# Reviewing a nanobody against an ArnR1-like winged helix domain

The surface this nanobody covers is part helix and part loop, with exposed aromatic rings lying beside long, positively charged side chains. It belongs to an ArnR1-like winged helix-turn-helix domain-containing protein from Nitrososphaerota. All structures and outcomes here are computed, not measured in an assay.

Target sequence: MKYRSRTDIFASILQSANNPKGVGITTIMYKSFLSHYQLKKYLSIMLENDLIKLEAEEHLYKITEKGLRFLQLFSNINELIDTTKEYNI

Starting nanobody: QVQLQESGGGLVQAGGSLRLSCAASGSTLSIYNVGWYRQAPGKEREFVAGIFTSGSTVYADSVKGRFTISRDNDTVYLQMNSLKPEDTAVYYCAAIRPYGGYAGSDDDYWGQGTQVTVSS

Folding the sequences together gives this model.
Amino acid sequence: MKYRSRTDIFASILQSANNPKGVGITTIMYKSFLSHYQLKKYLSIMLENDLIKLEAEEHLYKITEKGLRFLQLFSNINELIDTTKEYNI
Amino acid sequence: QVQLQESGGGLVQAGGSLRLSCAASGSTLSIYNVGWYRQAPGKEREFVAGIFTSGSTVYADSVKGRFTISRDNDTVYLQMNSLKPEDTAVYYCAAIRPYGGYAGSDDDYWGQGTQVTVSS
Repeated sequence: MKYRSRTDIFASILQSANNPKGVGITTIMYKSFLSHYQLKKYLSIMLENDLIKLEAEEHLYKITEKGLRFLQLFSNINELIDTTKEYNI
Repeated sequence: QVQLQESGGGLVQAGGSLRLSCAASGSTLSIYNVGWYRQAPGKEREFVAGIFTSGSTVYADSVKGRFTISRDNDTVYLQMNSLKPEDTAVYYCAAIRPYGGYAGSDDDYWGQGTQVTVSS
């Protein structure tokens, strides 16, 4: 069974939360194809690493400057290493 | 502007199979990630299975080995085998903008849902 890498999941979560007003956890969950429990685990790691921040009173997540940098590096790596090559169907 | 229509729901005995379809009008599903979600009475809506524009797939642990998501042109399918009473729910498909693309005004699109009832 093929699983998404942690960095792929982080990128998916960050892109889902890429709104200057912030994004709720339910929206992130749907956009990233995660269960609520899986998303909570990844968000804990990402909060600790300052990739994302939580506006606690509003329960909205916002991408940080470090998170934006993460996405740029992720995109650049994918352009270099195989985003256009065919994997086994 | 994308409108999604689910089909294929119904009543089936435990151990049986159903095939759900999700089709779009007004656009093509090939440019969206497509997910299936379900909601049983009194429970939160939960992820079931998803397919990325790349063709990679993701499954919830509760359906691994029993459900298969696939794409055929502009239709996305959910083949559900070995159905259990706990699979009883309304099933929704959603079309979701992939990450790394244009972050414009496009919203996620949801179907109205189709009922799946699995009797024991």

Numbering runs sequentially along each chain, not by an antibody scheme. At the start, the binder's framework residues Tyr37, Arg45 and Trp110 gather around target Tyr30, while its Phe47 and Phe52 lie against target Phe33. CDR2 also meets target Arg4, and CDR3 reaches target Lys31 and Gln15.

## 1. Valine 58 to tyrosine

Swapping valine 58 to tyrosine in CDR2 is predicted to impair binding relative to the starting design, which remains the current lead. The valine rests against target Arg4, whereas the variant cannot be placed reliably on the target. A large ring may fit poorly here.

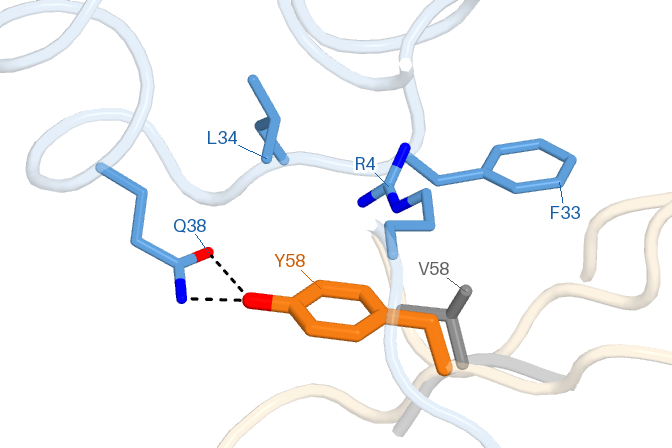
Valine 58 to tyrosine near target Arg4, Phe33, Leu34 and Gln38, with the old side chain gray, the new one orange and target residues blue. In every panel, a dashed line is a polar contact in that particular model; the text counts only contacts that most of the models share.

## 2. Phenylalanine 52 to tyrosine

Changing phenylalanine 52 to tyrosine in CDR2 is predicted to improve binding greatly, making this the current lead. The ring stays against target Phe33, and packing on target Arg4 gives way to a hydrogen bond. Binder Arg45 loses touch with target Tyr30. The added hydroxyl may help settle this version of the interface, though that need not explain the whole gain.

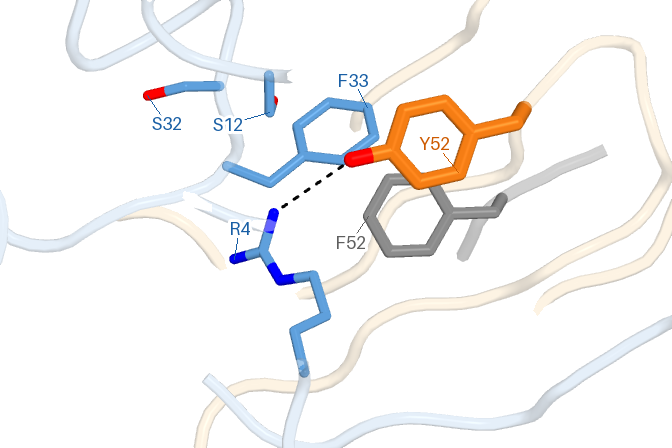
Phenylalanine 52 to tyrosine, with target Arg4, Ser12, Ser32 and Phe33.

## 3. Valine 58 to glutamate

The swap of valine 58 to glutamate is predicted to be harmless but no improvement, so valine stays. Glutamate keeps the packing on target Arg4 and Phe33 and adds a salt bridge to Arg4. Contact with target Tyr87 disappears, as does that between binder Tyr99 and target Leu71. Those losses, or the cost of stripping water from the charges, may cancel the gain.

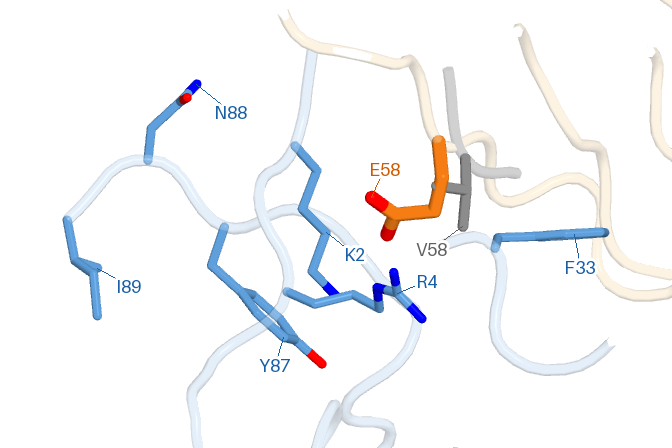
Valine 58 to glutamate, with target Lys2, Arg4, Phe33, Tyr87, Asn88 and Ile89.

## 4. Tyrosine 52 to arginine

With tyrosine 52 to arginine, the design is predicted to bind far worse, and the swap is dropped. No dependable pose emerges. Arginine probably both forfeits the ring against target Phe33 and brings a repelling charge toward target Arg4.

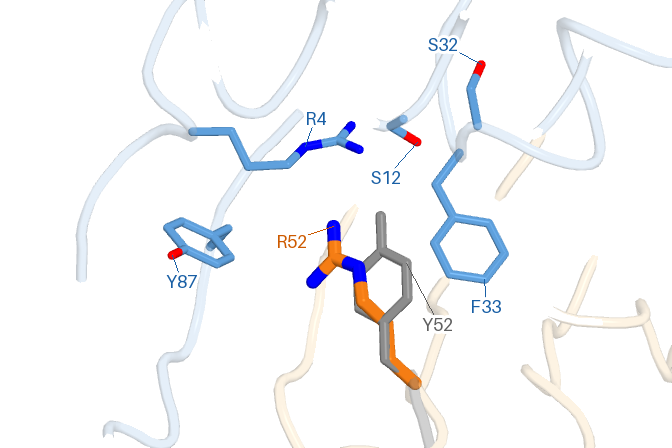
Tyrosine 52 to arginine, laid onto the earlier pose, with target Arg4, Ser12, Ser32, Phe33 and Tyr87.

## 5. Glycine 50 to leucine

Glycine 50 to leucine, in CDR2, is predicted to be very harmful and is not kept. The glycine only grazes target Phe33, and the leucine variant has no convincing pose. The absence of a side chain may be what leaves room for the target's ring.

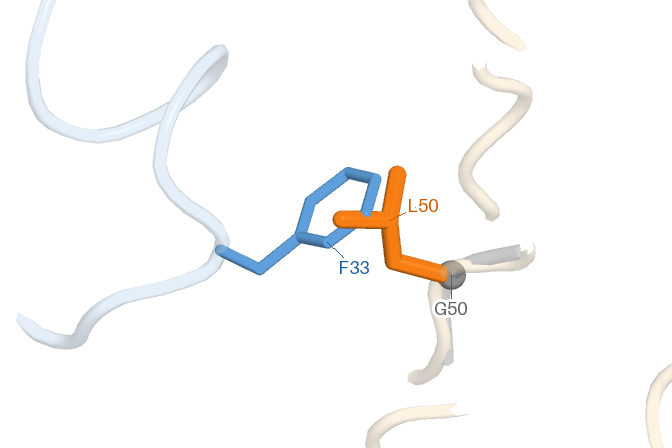
Glycine 50 to leucine, laid onto the earlier pose, with target Phe33.

## 6. Tyrosine 99 to histidine

Swapping tyrosine 99 to histidine in CDR3 underperforms in silico, so tyrosine stays. It lies across target Gln15, Asn18 and Leu71, while histidine merely brushes Gln15. The smaller, more polar ring seems unable to span this patch.

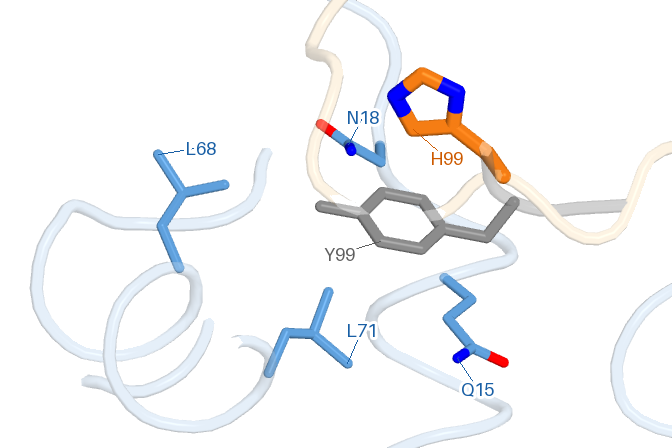
Tyrosine 99 to histidine, with target Gln15, Asn18, Leu68 and Leu71.

## 7. Serine 54 to aspartate and glycine 100 to arginine

Together, serine 54 to aspartate in CDR2 and glycine 100 to arginine in CDR3 are predicted to be helpful, and both enter the current lead. Ser54 skims target Thr84, Gly100 has no steady contact, and neither replacement holds one. The pose shifts, with binder Tyr99 gaining a hydrogen bond to target Asn18 and leaving Leu71. The benefit may be indirect and cannot be assigned to either swap.

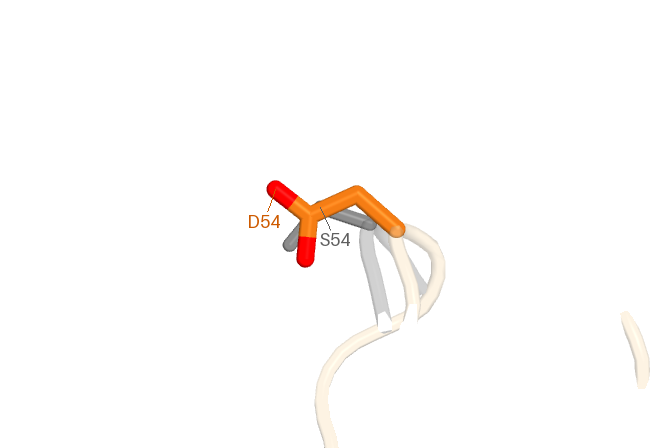
Serine 54 to aspartate, with the old binder laid onto the new pose and no target residue close enough to draw.

## 8. Asparagine 33 to histidine and glycine 104 to leucine

Pairing asparagine 33 to histidine in CDR1 with glycine 104 to leucine in CDR3 is predicted to impair binding, and neither is kept. Binder position 33 only grazes target Phe33 before and after, and position 104 makes no lasting contact. Binder Ile96 even gains packing on Phe33, so the contacts do not explain the decline.

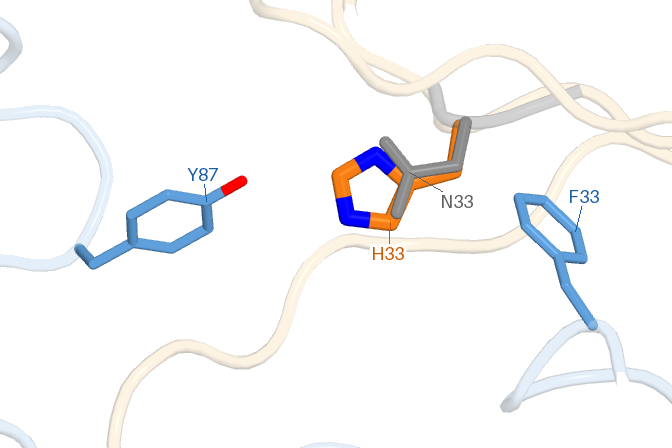
Asparagine 33 to histidine, with target Phe33 and Tyr87.

## 9. Valine 58 to tryptophan

A design with valine 58 to tryptophan is predicted to bind much worse, leaving the current lead unchanged. Tryptophan retains valine's contacts with target Arg4 and Phe33 and extends to Lys2 and Tyr3. Touching more surface evidently does not ensure a better fit. As with tyrosine, the ring may be too bulky.

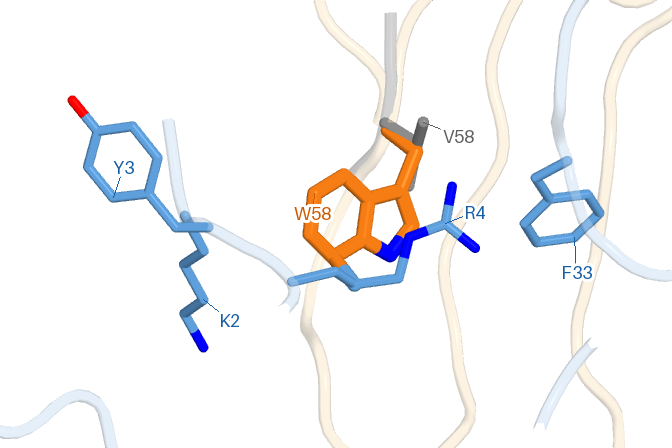
Valine 58 to tryptophan, with target Lys2, Tyr3, Arg4 and Phe33.

## 10. Isoleucine 51 to proline and serine 56 to threonine

The CDR2 swaps isoleucine 51 to proline and serine 56 to threonine are jointly predicted to be very harmful and are discarded. Ile51 only brushes target Phe33 and Ser56 has no steady contact, yet the variant lacks a reliable pose. Proline could distort the backbone leading into binder Tyr52, but its effect is not isolated.

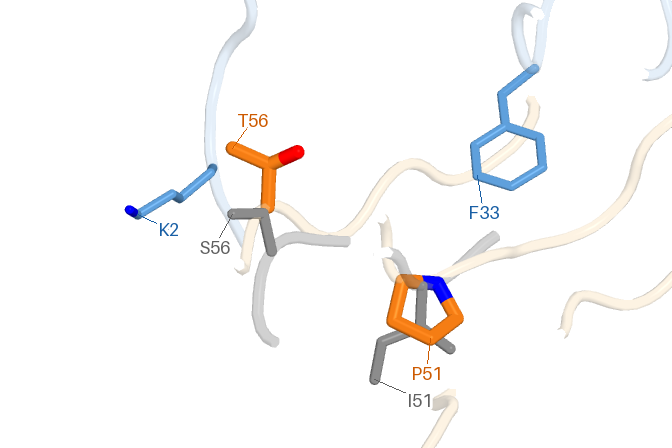
Isoleucine 51 to proline and serine 56 to threonine, laid onto the earlier pose, with target Lys2 and Phe33.

## 11. Aspartate 108 to isoleucine

Aspartate 108 to isoleucine, in CDR3, strongly outperforms in silico and becomes the current lead. A salt bridge with target Lys31 gives way to packing on both Tyr30 and Lys31. The tyrosine's ring and the lysine's hydrocarbon stem plausibly form a nonpolar ledge that suits isoleucine.

The pose also shifts. Binder Lys64 picks up target Met1, and binder Tyr102 meets target Asn19. Binder Tyr99 regains target Leu71 while losing its hydrogen bond to Asn18.

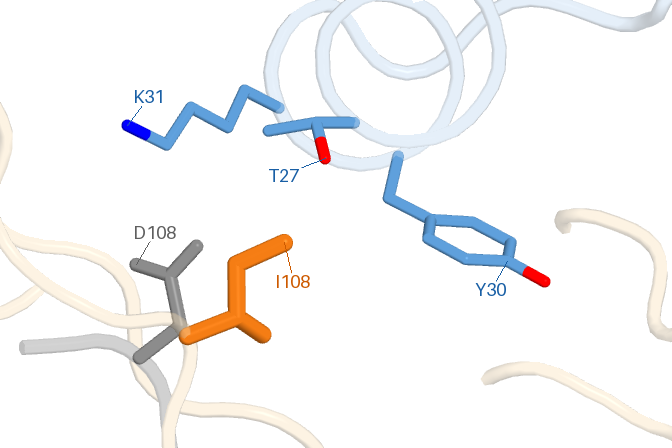
Aspartate 108 to isoleucine, with target Thr27, Tyr30 and Lys31.

## 12. Tyrosine 52 to leucine and isoleucine 96 to glycine

Combining tyrosine 52 to leucine with isoleucine 96 to glycine in CDR3 is predicted to impair binding severely, so both are dropped. Leucine lies against target Arg4 and Phe33 without tyrosine's hydrogen bond, and glycine gives up isoleucine's packing on target Lys31. In the shifted pose, binder Asn33 meets Phe33, but binder Arg45 leaves target Tyr30, and binder Tyr59 and Lys64 leave target Met1. This trial alone cannot apportion the loss.

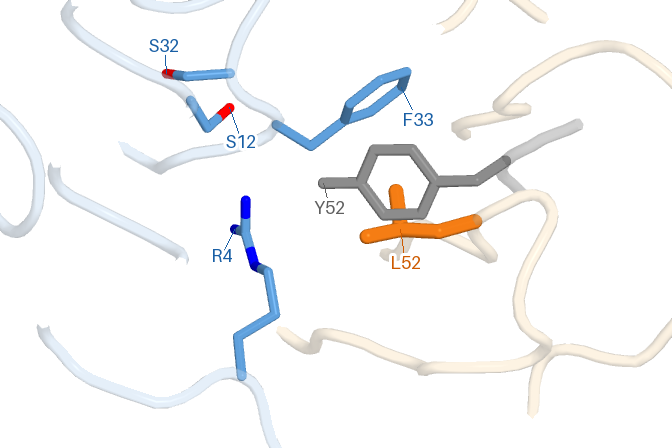
Tyrosine 52 to leucine, with target Arg4, Ser12, Ser32 and Phe33.

## 13. Tyrosine 52 to phenylalanine

Reverting tyrosine 52 to phenylalanine is predicted to be neutral, and tyrosine is retained. The hydrogen bond to target Arg4 goes, while the ring stays on Phe33. Despite the gain in trial 2, the hydroxyl appears dispensable now, perhaps because the intervening swaps secure the pose in other ways.

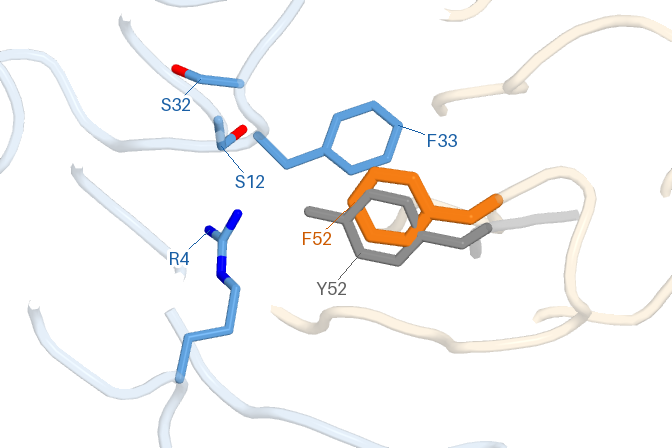
Tyrosine 52 to phenylalanine, with target Arg4, Ser12, Ser32 and Phe33.

## 14. Isoleucine 96 to glycine

On its own, isoleucine 96 to glycine underperforms badly in silico and is rejected. Packing on target Lys31 is lost, and glycine only skims Phe33. As the pose moves, binder Asn33 gains Phe33, but binder Val58, Lys64 and Tyr99 lose target Phe33, Met1 and Asn18, respectively. Ile96 seems to brace the wider interface. Its removal could account for trial 12, leaving the effect of Leu52 unresolved.

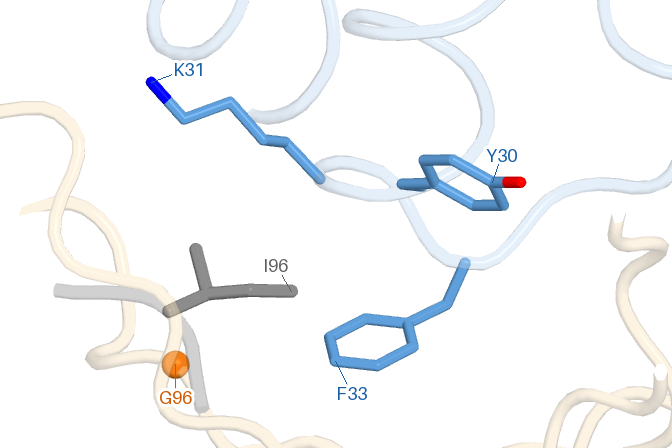
Isoleucine 96 to glycine, with target Tyr30, Lys31 and Phe33.

## 15. Alanine 103 to glycine

Changing alanine 103 to glycine in CDR3 is predicted to leave binding about the same, so alanine stays. Light contact with target Asn18 and Pro20 becomes a backbone-to-backbone hydrogen bond with Asn18. Possibly offsetting this, binder Tyr102 loses target Asn19 and its hydrogen bond to the Ile63 backbone, while binder Tyr59 leaves target Met1.

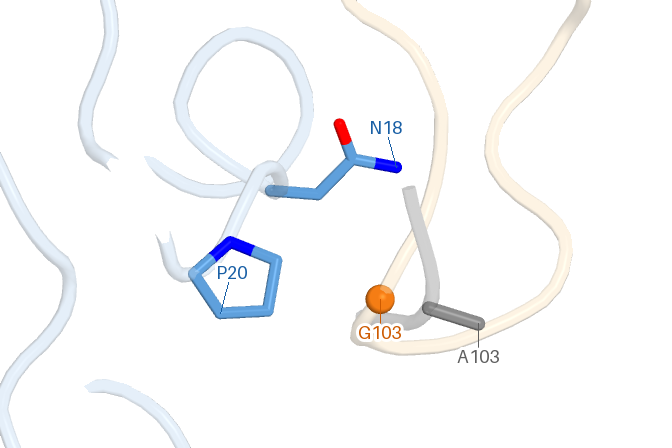
Alanine 103 to glycine, with target Asn18 and Pro20.

## 16. Glycine 50 to serine and isoleucine 108 to lysine

With glycine 50 to serine and isoleucine 108 to lysine, the design is predicted to bind far worse, and neither swap is carried forward. No trustworthy pose remains. Serine might crowd target Phe33, and lysine puts a positive charge where isoleucine lies against target Tyr30 and Lys31. Either or both could be responsible.

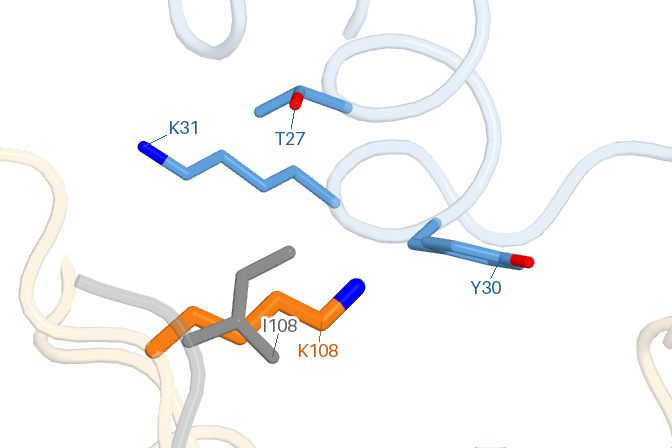
Isoleucine 108 to lysine, laid onto the earlier pose, with target Thr27, Tyr30 and Lys31.

## The best design and what the target favors

The best design comes from trial 11 and carries Tyr52, Asp54, Arg100 and Ile108. It is predicted to bind far better than the start, with a confidently modelled interface.

Final sequence: QVQLQESGGGLVQAGGSLRLSCAASGSTLSIYNVGWYRQAPGKEREFVAGIYTDGSTVYADSVKGRFTISRDNDTVYLQMNSLKPEDTAVYYCAAIRPYRGYAGSDDIYWGQGTQVTVSS

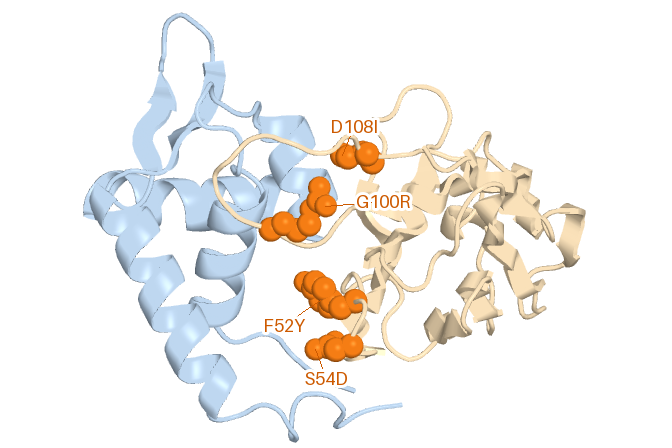
The whole final complex, with the target pale blue, the binder pale orange and side chains that differ from the start as orange spheres.

The predictions favor nonpolar cover over target Tyr30 and Lys31. Binder Ile96 lies against the lysine, and Ile108, which touches both, is preferred to a salt-bridging aspartate. Binder Tyr37, Arg45 and Trp110 surround Tyr30, although these framework positions go untested.

At target Phe33 and Arg4, the predictions favor an aromatic residue at binder position 52, glycine at 50 and a non-bulky side chain at 58, where valine and glutamate fare alike. Across target Gln15, Asn18 and Leu71, binder Tyr99 is preferred to histidine. Binder Tyr102, also untested, extends the interface over target Asn18 to Pro20, Ile63 and Leu68, and binder Asp54 and Ser56 reach target Lys85 in the final model.

The predictions argue against large rings at binder position 58, bulk at 50, arginine at 52 and glycine at 96. Proline at 51 and lysine at 108 are suspect, but appear only in paired swaps. An extra salt bridge or hydrogen bond is no guarantee of a predicted gain, especially when packing is lost elsewhere.